# Mutations at the interface of a minibinder with LSm3

The target is the U6 snRNA-associated Sm-like protein LSm3.

Target sequence: MADDVDQQQTTNTVEEPLDLIRLSLDERTYVKMRNDRELRGRLHAYDQHLNMILGDVEETIYKSTKQNIPMLFVRGDGIVLVAPPLRVG

Starting minibinder sequence: GKPILVKLKKEDGKYFAKVFVYDDEKDEFKLVEIKEFDNLDDVAKYLIRVIRDADDYDVQFDGFTEEEAIKILKFLEDFLKNQ

Every structure and binding outcome described here is a computational prediction, not a measurement.

## Glu77Met

Taken alone, the binder mutation Glu77Met may well leave binding far weaker than in the parent sequence, meaning the best design so far. Glu77, in binder helix 2, rests against target Asp47 despite their shared charge. Methionine removes that charge, yet no reliable complex emerges, so a long nonpolar chain perhaps suits this acidic spot even less.

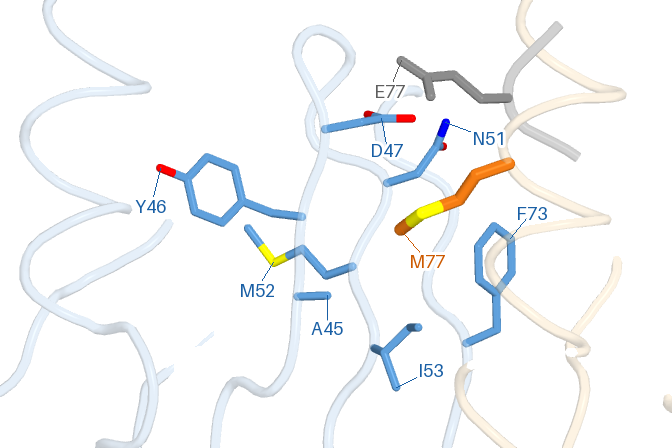
Glu77Met near target Asp47, Asn51 and Ile53, with the old side chain gray, the new one orange and target residues blue. In every panel, a dashed line is a polar contact in that particular model; the description keeps to bonds found in a majority of the models.

## Asp55Gly and Tyr57His

In the predictions, Asp55Gly with Tyr57His appears to compromise binding severely. The binder loop at position 55 loses its backbone hydrogen bond to target Arg75. On binder strand 4, His57 hydrogen-bonds to that arginine but gives up the tyrosine's contact with target Phe73. Either the more flexible loop or the smaller ring could be responsible.

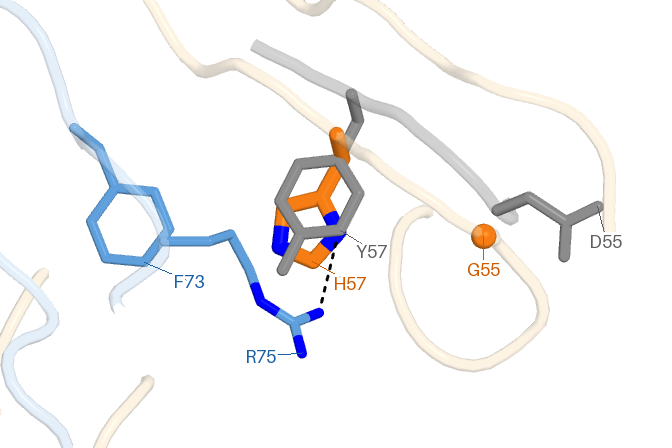
Tyr57His and Asp55Gly with target Phe73 and Arg75.

## Tyr57Asp and Leu76Val

When it comes to Tyr57Asp with Leu76Val, modelled binding gets much worse. Asp57 forms a salt bridge with target Arg75, but both mutated positions lose target Phe73, and binder Asp55 loses its hydrogen bond. A new ion pair apparently cannot repay these losses.

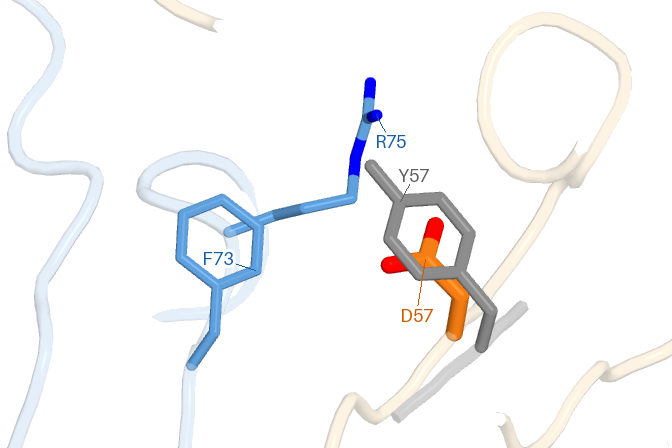
Tyr57Asp beside target Phe73 and Arg75.

## Gln60Ile and Lys74Pro

With Gln60Ile and Lys74Pro, predicted binding goes up, and both mutations enter the parent sequence. Ile60, on binder strand 4, meets target Ile69 as the glutamine did, plausibly making a better hydrophobic match. Position 74 has no stable target contact before or after. The binder also shifts: its Glu66 gains a hydrogen bond to target His44 while its Phe61 sheds several contacts, so neither mutation can take sole credit.

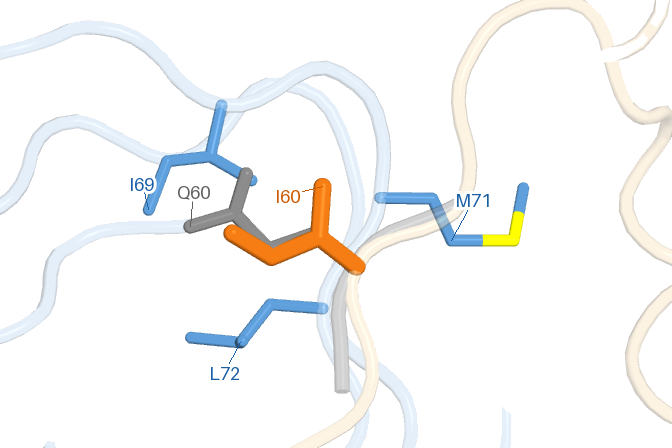
Gln60Ile with target Ile69, Met71 and Leu72.

## Asp56Glu and Phe79Pro

The binder bearing Asp56Glu and Phe79Pro is predicted to underperform the parent sequence. Position 56 loses a glancing contact with target Arg75, and position 79 no longer lies against target Asp47. Proline may also disturb helix 2. The binder settles differently and gains contacts through Tyr57 and Phe61, apparently without making up the loss.

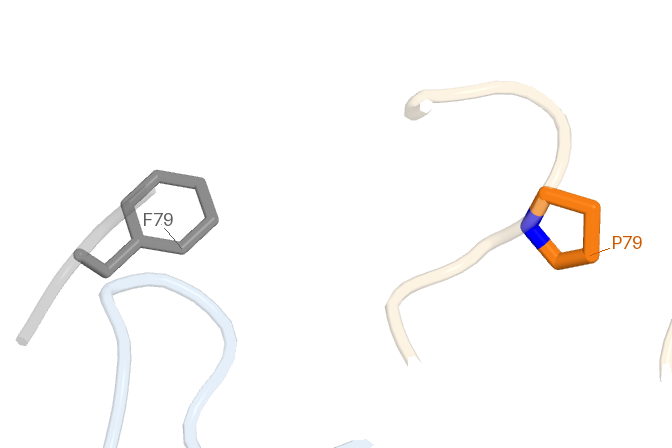
Phe79Pro, with the old binder laid onto the new pose and no target residue near enough to draw.

## Phe61Met and Ile70His

The Phe61Met and Ile70His mutant may well bind far less tightly than the parent sequence. Binder Phe61 lies against target Met71 and pairs with its backbone, while binder Ile70 covers target Ala45. The mutant has no dependable placement, possibly because losing a ring and adding polarity weakens two hydrophobic contacts at once.

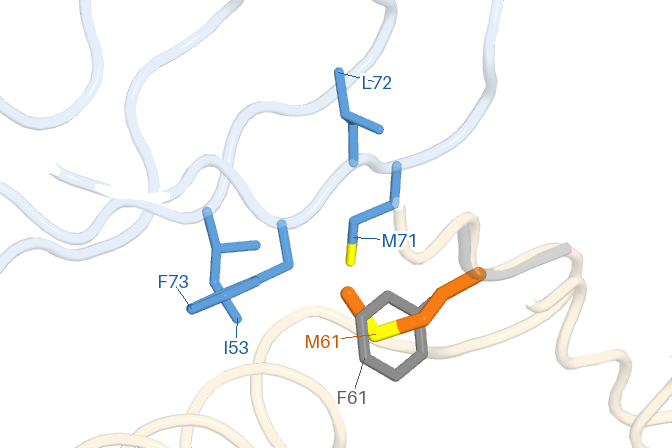
Phe61Met with target Ile53, Met71, Leu72 and Phe73.

## Tyr57Trp

According to the modelling, Tyr57Trp appears to boost binding, and it is carried forward. Tryptophan keeps both of the tyrosine's partners, target Phe73 and Arg75, and its broader ring probably offers more surface to each. As the binder shifts, its Phe61 and Leu80 reach Phe73, while its Val59 loses side-chain contact there.

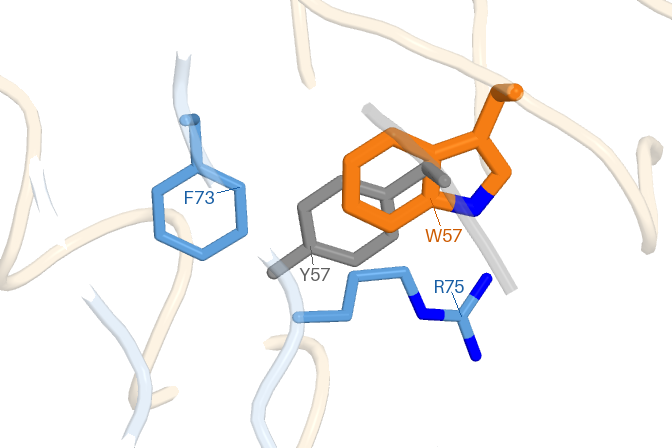
Tyr57Trp beside target Phe73 and Arg75.

## Trp57Tyr and Phe61Val

As for Trp57Tyr with Phe61Val, predicted binding gets much worse, and no trustworthy complex forms. Both original rings touch target Phe73, and Phe61 also meets target Met71. Tyrosine at 57 supports a bound structure in earlier designs, so suspicion falls on valine, which may be too short to fill the phenylalanine's place.

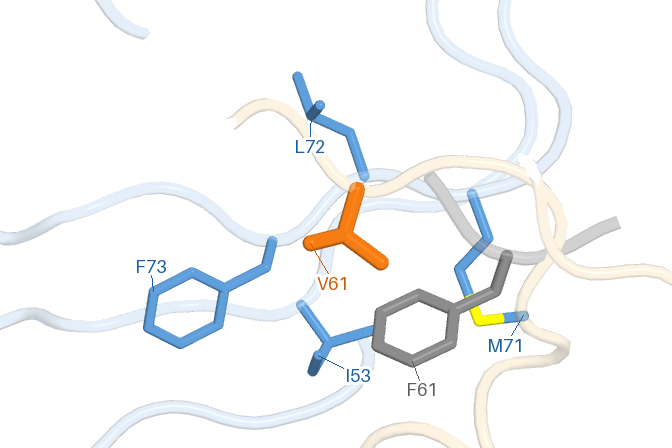
Phe61Val laid onto the earlier design's pose, with target Ile53, Met71, Leu72 and Phe73.

## Ile70Glu

With Ile70Glu, computed binding goes down sharply. The isoleucine in binder helix 2 covers target Ala45, whereas the mutant cannot be placed with confidence. An alanine methyl group offers a carboxylate no partner, so the likely cost is bringing a charge onto a nonpolar surface.

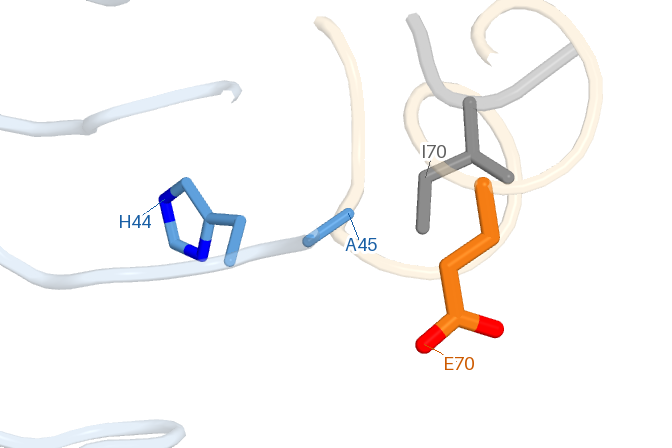
Ile70Glu near target His44 and Ala45.

## Asp58Tyr and Asp62Ala

The binder bearing Asp58Tyr and Asp62Ala falls far behind the parent sequence in the predictions, with no reliable bound arrangement. On binder strand 4, Asp58 forms a salt bridge with target Arg37, while Asp62 only grazes target Pro70. Losing the bridge seems the likelier cause, though the mutations are not separated.

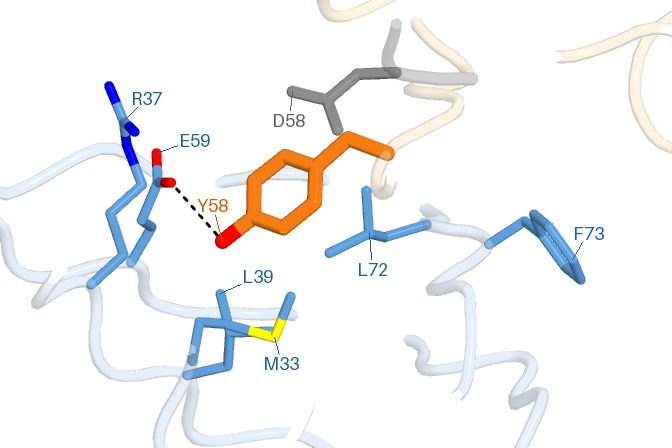
Asp58Tyr with target residues including Arg37, Glu59 and Leu72.

## Asp58Glu and Phe61Met

The Asp58Glu and Phe61Met mutant may well bind much more weakly than the parent sequence. Glu58 keeps the bridge to target Arg37 and touches target Leu72, but also approaches the like charge of target Glu59. Met61 retains the phenylalanine's contacts and adds target Ile53. Repulsion or the lost rigid ring may contribute, but the contacts hardly explain so large a drop.

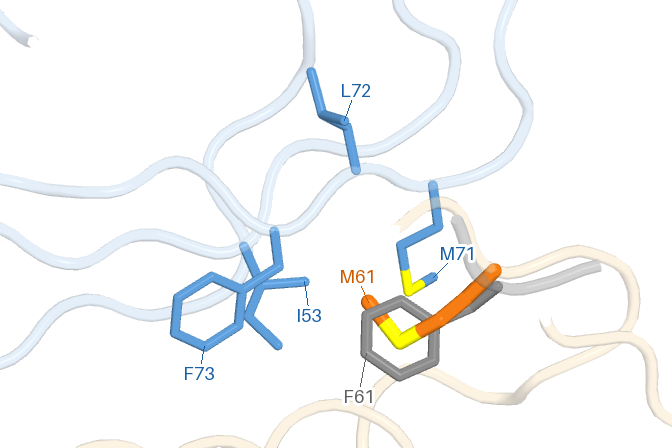
Phe61Met amid target Ile53, Met71, Leu72 and Phe73.

## Ile70Tyr and Leu76Pro

In the models, Ile70Tyr with Leu76Pro appears to compromise binding heavily. Tyr70 keeps target Ala45 and reaches target Ile53, but Pro76 loses the leucine's hold on target Phe73 and may distort helix 2. The binder moves, bringing its Val59 and Phe75 to Phe73 while its Phe61 withdraws from that ring and its Asp55 releases target Arg75. The tyrosine's own effect remains unclear.

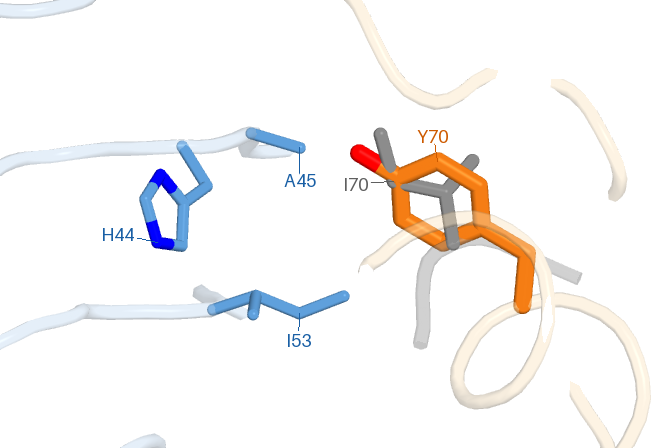
Ile70Tyr with target His44, Ala45 and Ile53.

## Glu66Val and Glu77Thr

When it comes to Glu66Val with Glu77Thr, predicted binding gets better, and both join the parent sequence. Each removes a helix 2 charge from beside a target acid, Asp26 and Asp47 respectively. Val66 still rests on target His44, Thr77 hydrogen-bonds to Asp47, and binder Leu80 gains target Arg75. Relief of repulsion probably helps, although methionine's result at 77 suggests that a small polar replacement matters too.

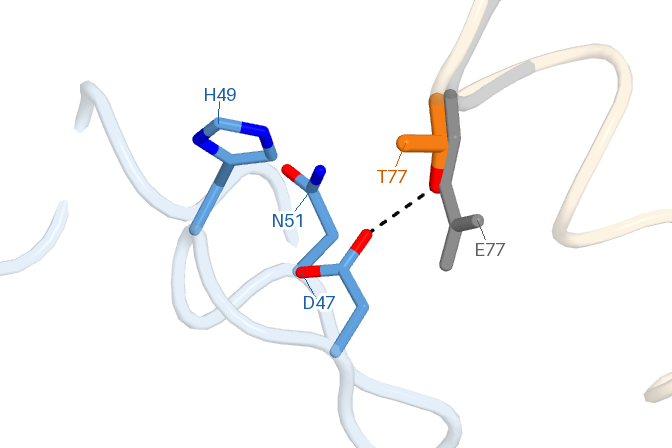
Glu77Thr near target Asp47, His49 and Asn51.

## Val59Phe and Phe61Tyr

With Val59Phe and Phe61Tyr, expected binding goes down. Both binder positions keep their backbone hydrogen bonds, and Phe59 adds side-chain contact with target Phe73. Tyr61, however, loses target Ile53 and Leu72, and binder Leu80 leaves target Arg75. The added hydroxyl or crowding between the rings may spoil the fit.

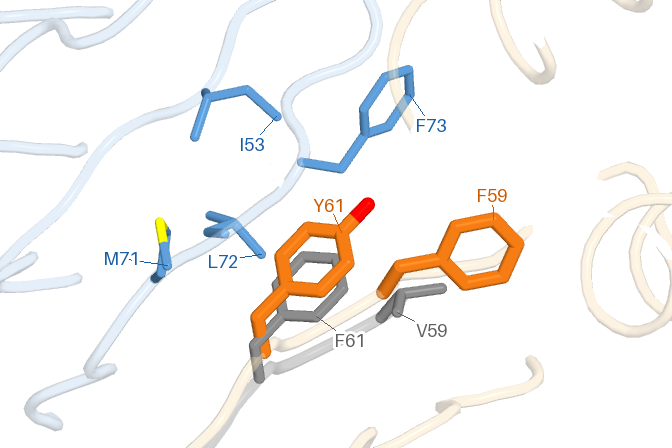
Phe61Tyr and Val59Phe with target Ile53, Met71, Leu72 and Phe73.

## Val66Thr

The binder bearing Val66Thr is predicted to perform about like the parent sequence, which keeps valine. The two side chains are similar in shape, and both rest against target His44. This position seems to accept a small uncharged residue, polar or not.

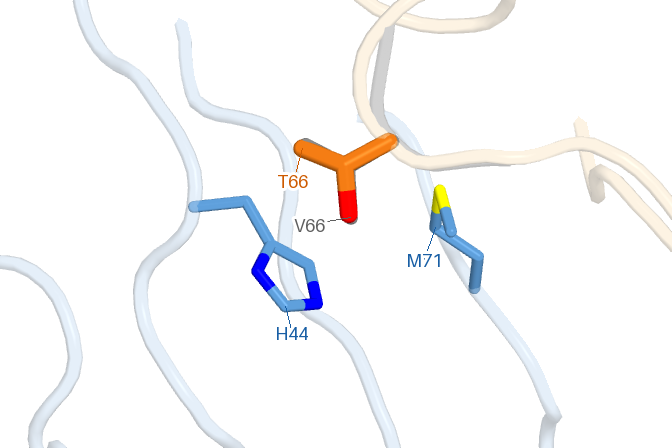
Val66Thr near target His44 and Met71.

## Val59Leu

Taken alone, the Val59Leu mutant may well bind about as tightly as the parent sequence, which again stands. Leucine preserves the backbone hydrogen bond with target Phe73 and adds side-chain contact. Binder Ala69 gains target Ile53 as binder Phe61 loses it, so the changes may simply cancel.

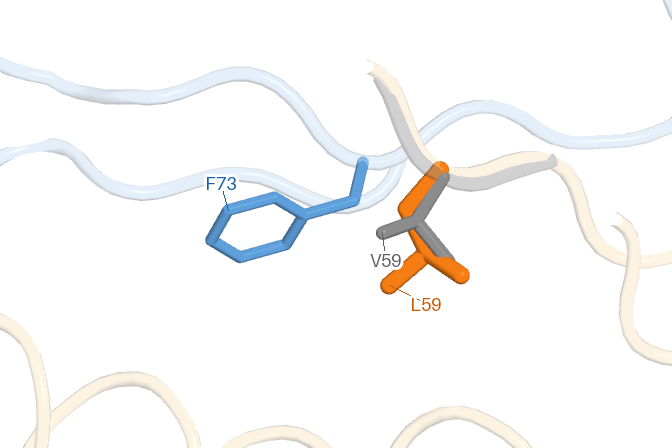
Val59Leu beside target Phe73.

## The resulting design

The best design overall carries Tyr57Trp, Gln60Ile, Glu66Val, Lys74Pro and Glu77Thr. It is predicted to bind far better than the starting minibinder, through a confidently modelled interface.

Final sequence: GKPILVKLKKEDGKYFAKVFVYDDEKDEFKLVEIKEFDNLDDVAKYLIRVIRDADDWDVIFDGFTVEEAIKILPFLTDFLKNQ

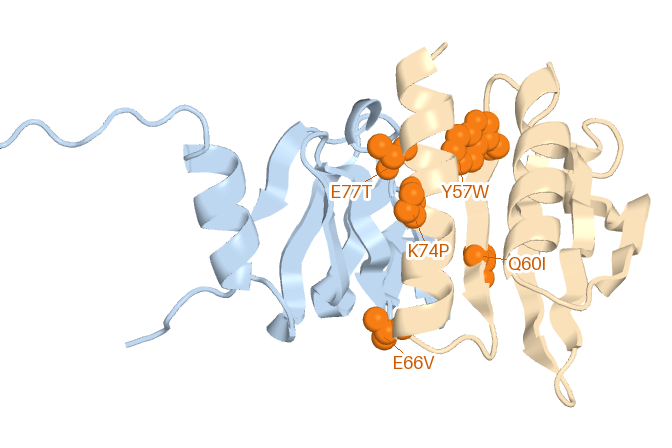
The whole final complex, with the target pale blue, the binder pale orange and side chains that differ from the start as orange spheres.

## What LSm3 asks of a binder

The predictions favor a binder strand that pairs, through positions 59 and 61, with the backbone of target Phe73 and Met71. Along it they favor tryptophan at 57 against target Phe73 and Arg75, aspartate at 58 for target Arg37, and isoleucine at 60 against target Ile69. Valine or leucine serves at 59. Phenylalanine is preferred at 61, though every replacement there comes with a second mutation.

On helix 2, the models favor isoleucine at 70 over target Ala45, and leucines at 73, 76 and 80 around target Phe73. Small uncharged residues suit the acidic surroundings: valine or threonine at 66, and threonine at 77 to hydrogen-bond with target Asp47.

The clearest choices to avoid are glutamate at 70 and methionine at 77. Paired mutations also caution against shrinking the side chains around Phe73, giving up the Arg37 salt bridge, and placing proline at 76 or 79, although proline at 74 is accommodated. Extra contacts alone do not ensure better predicted binding.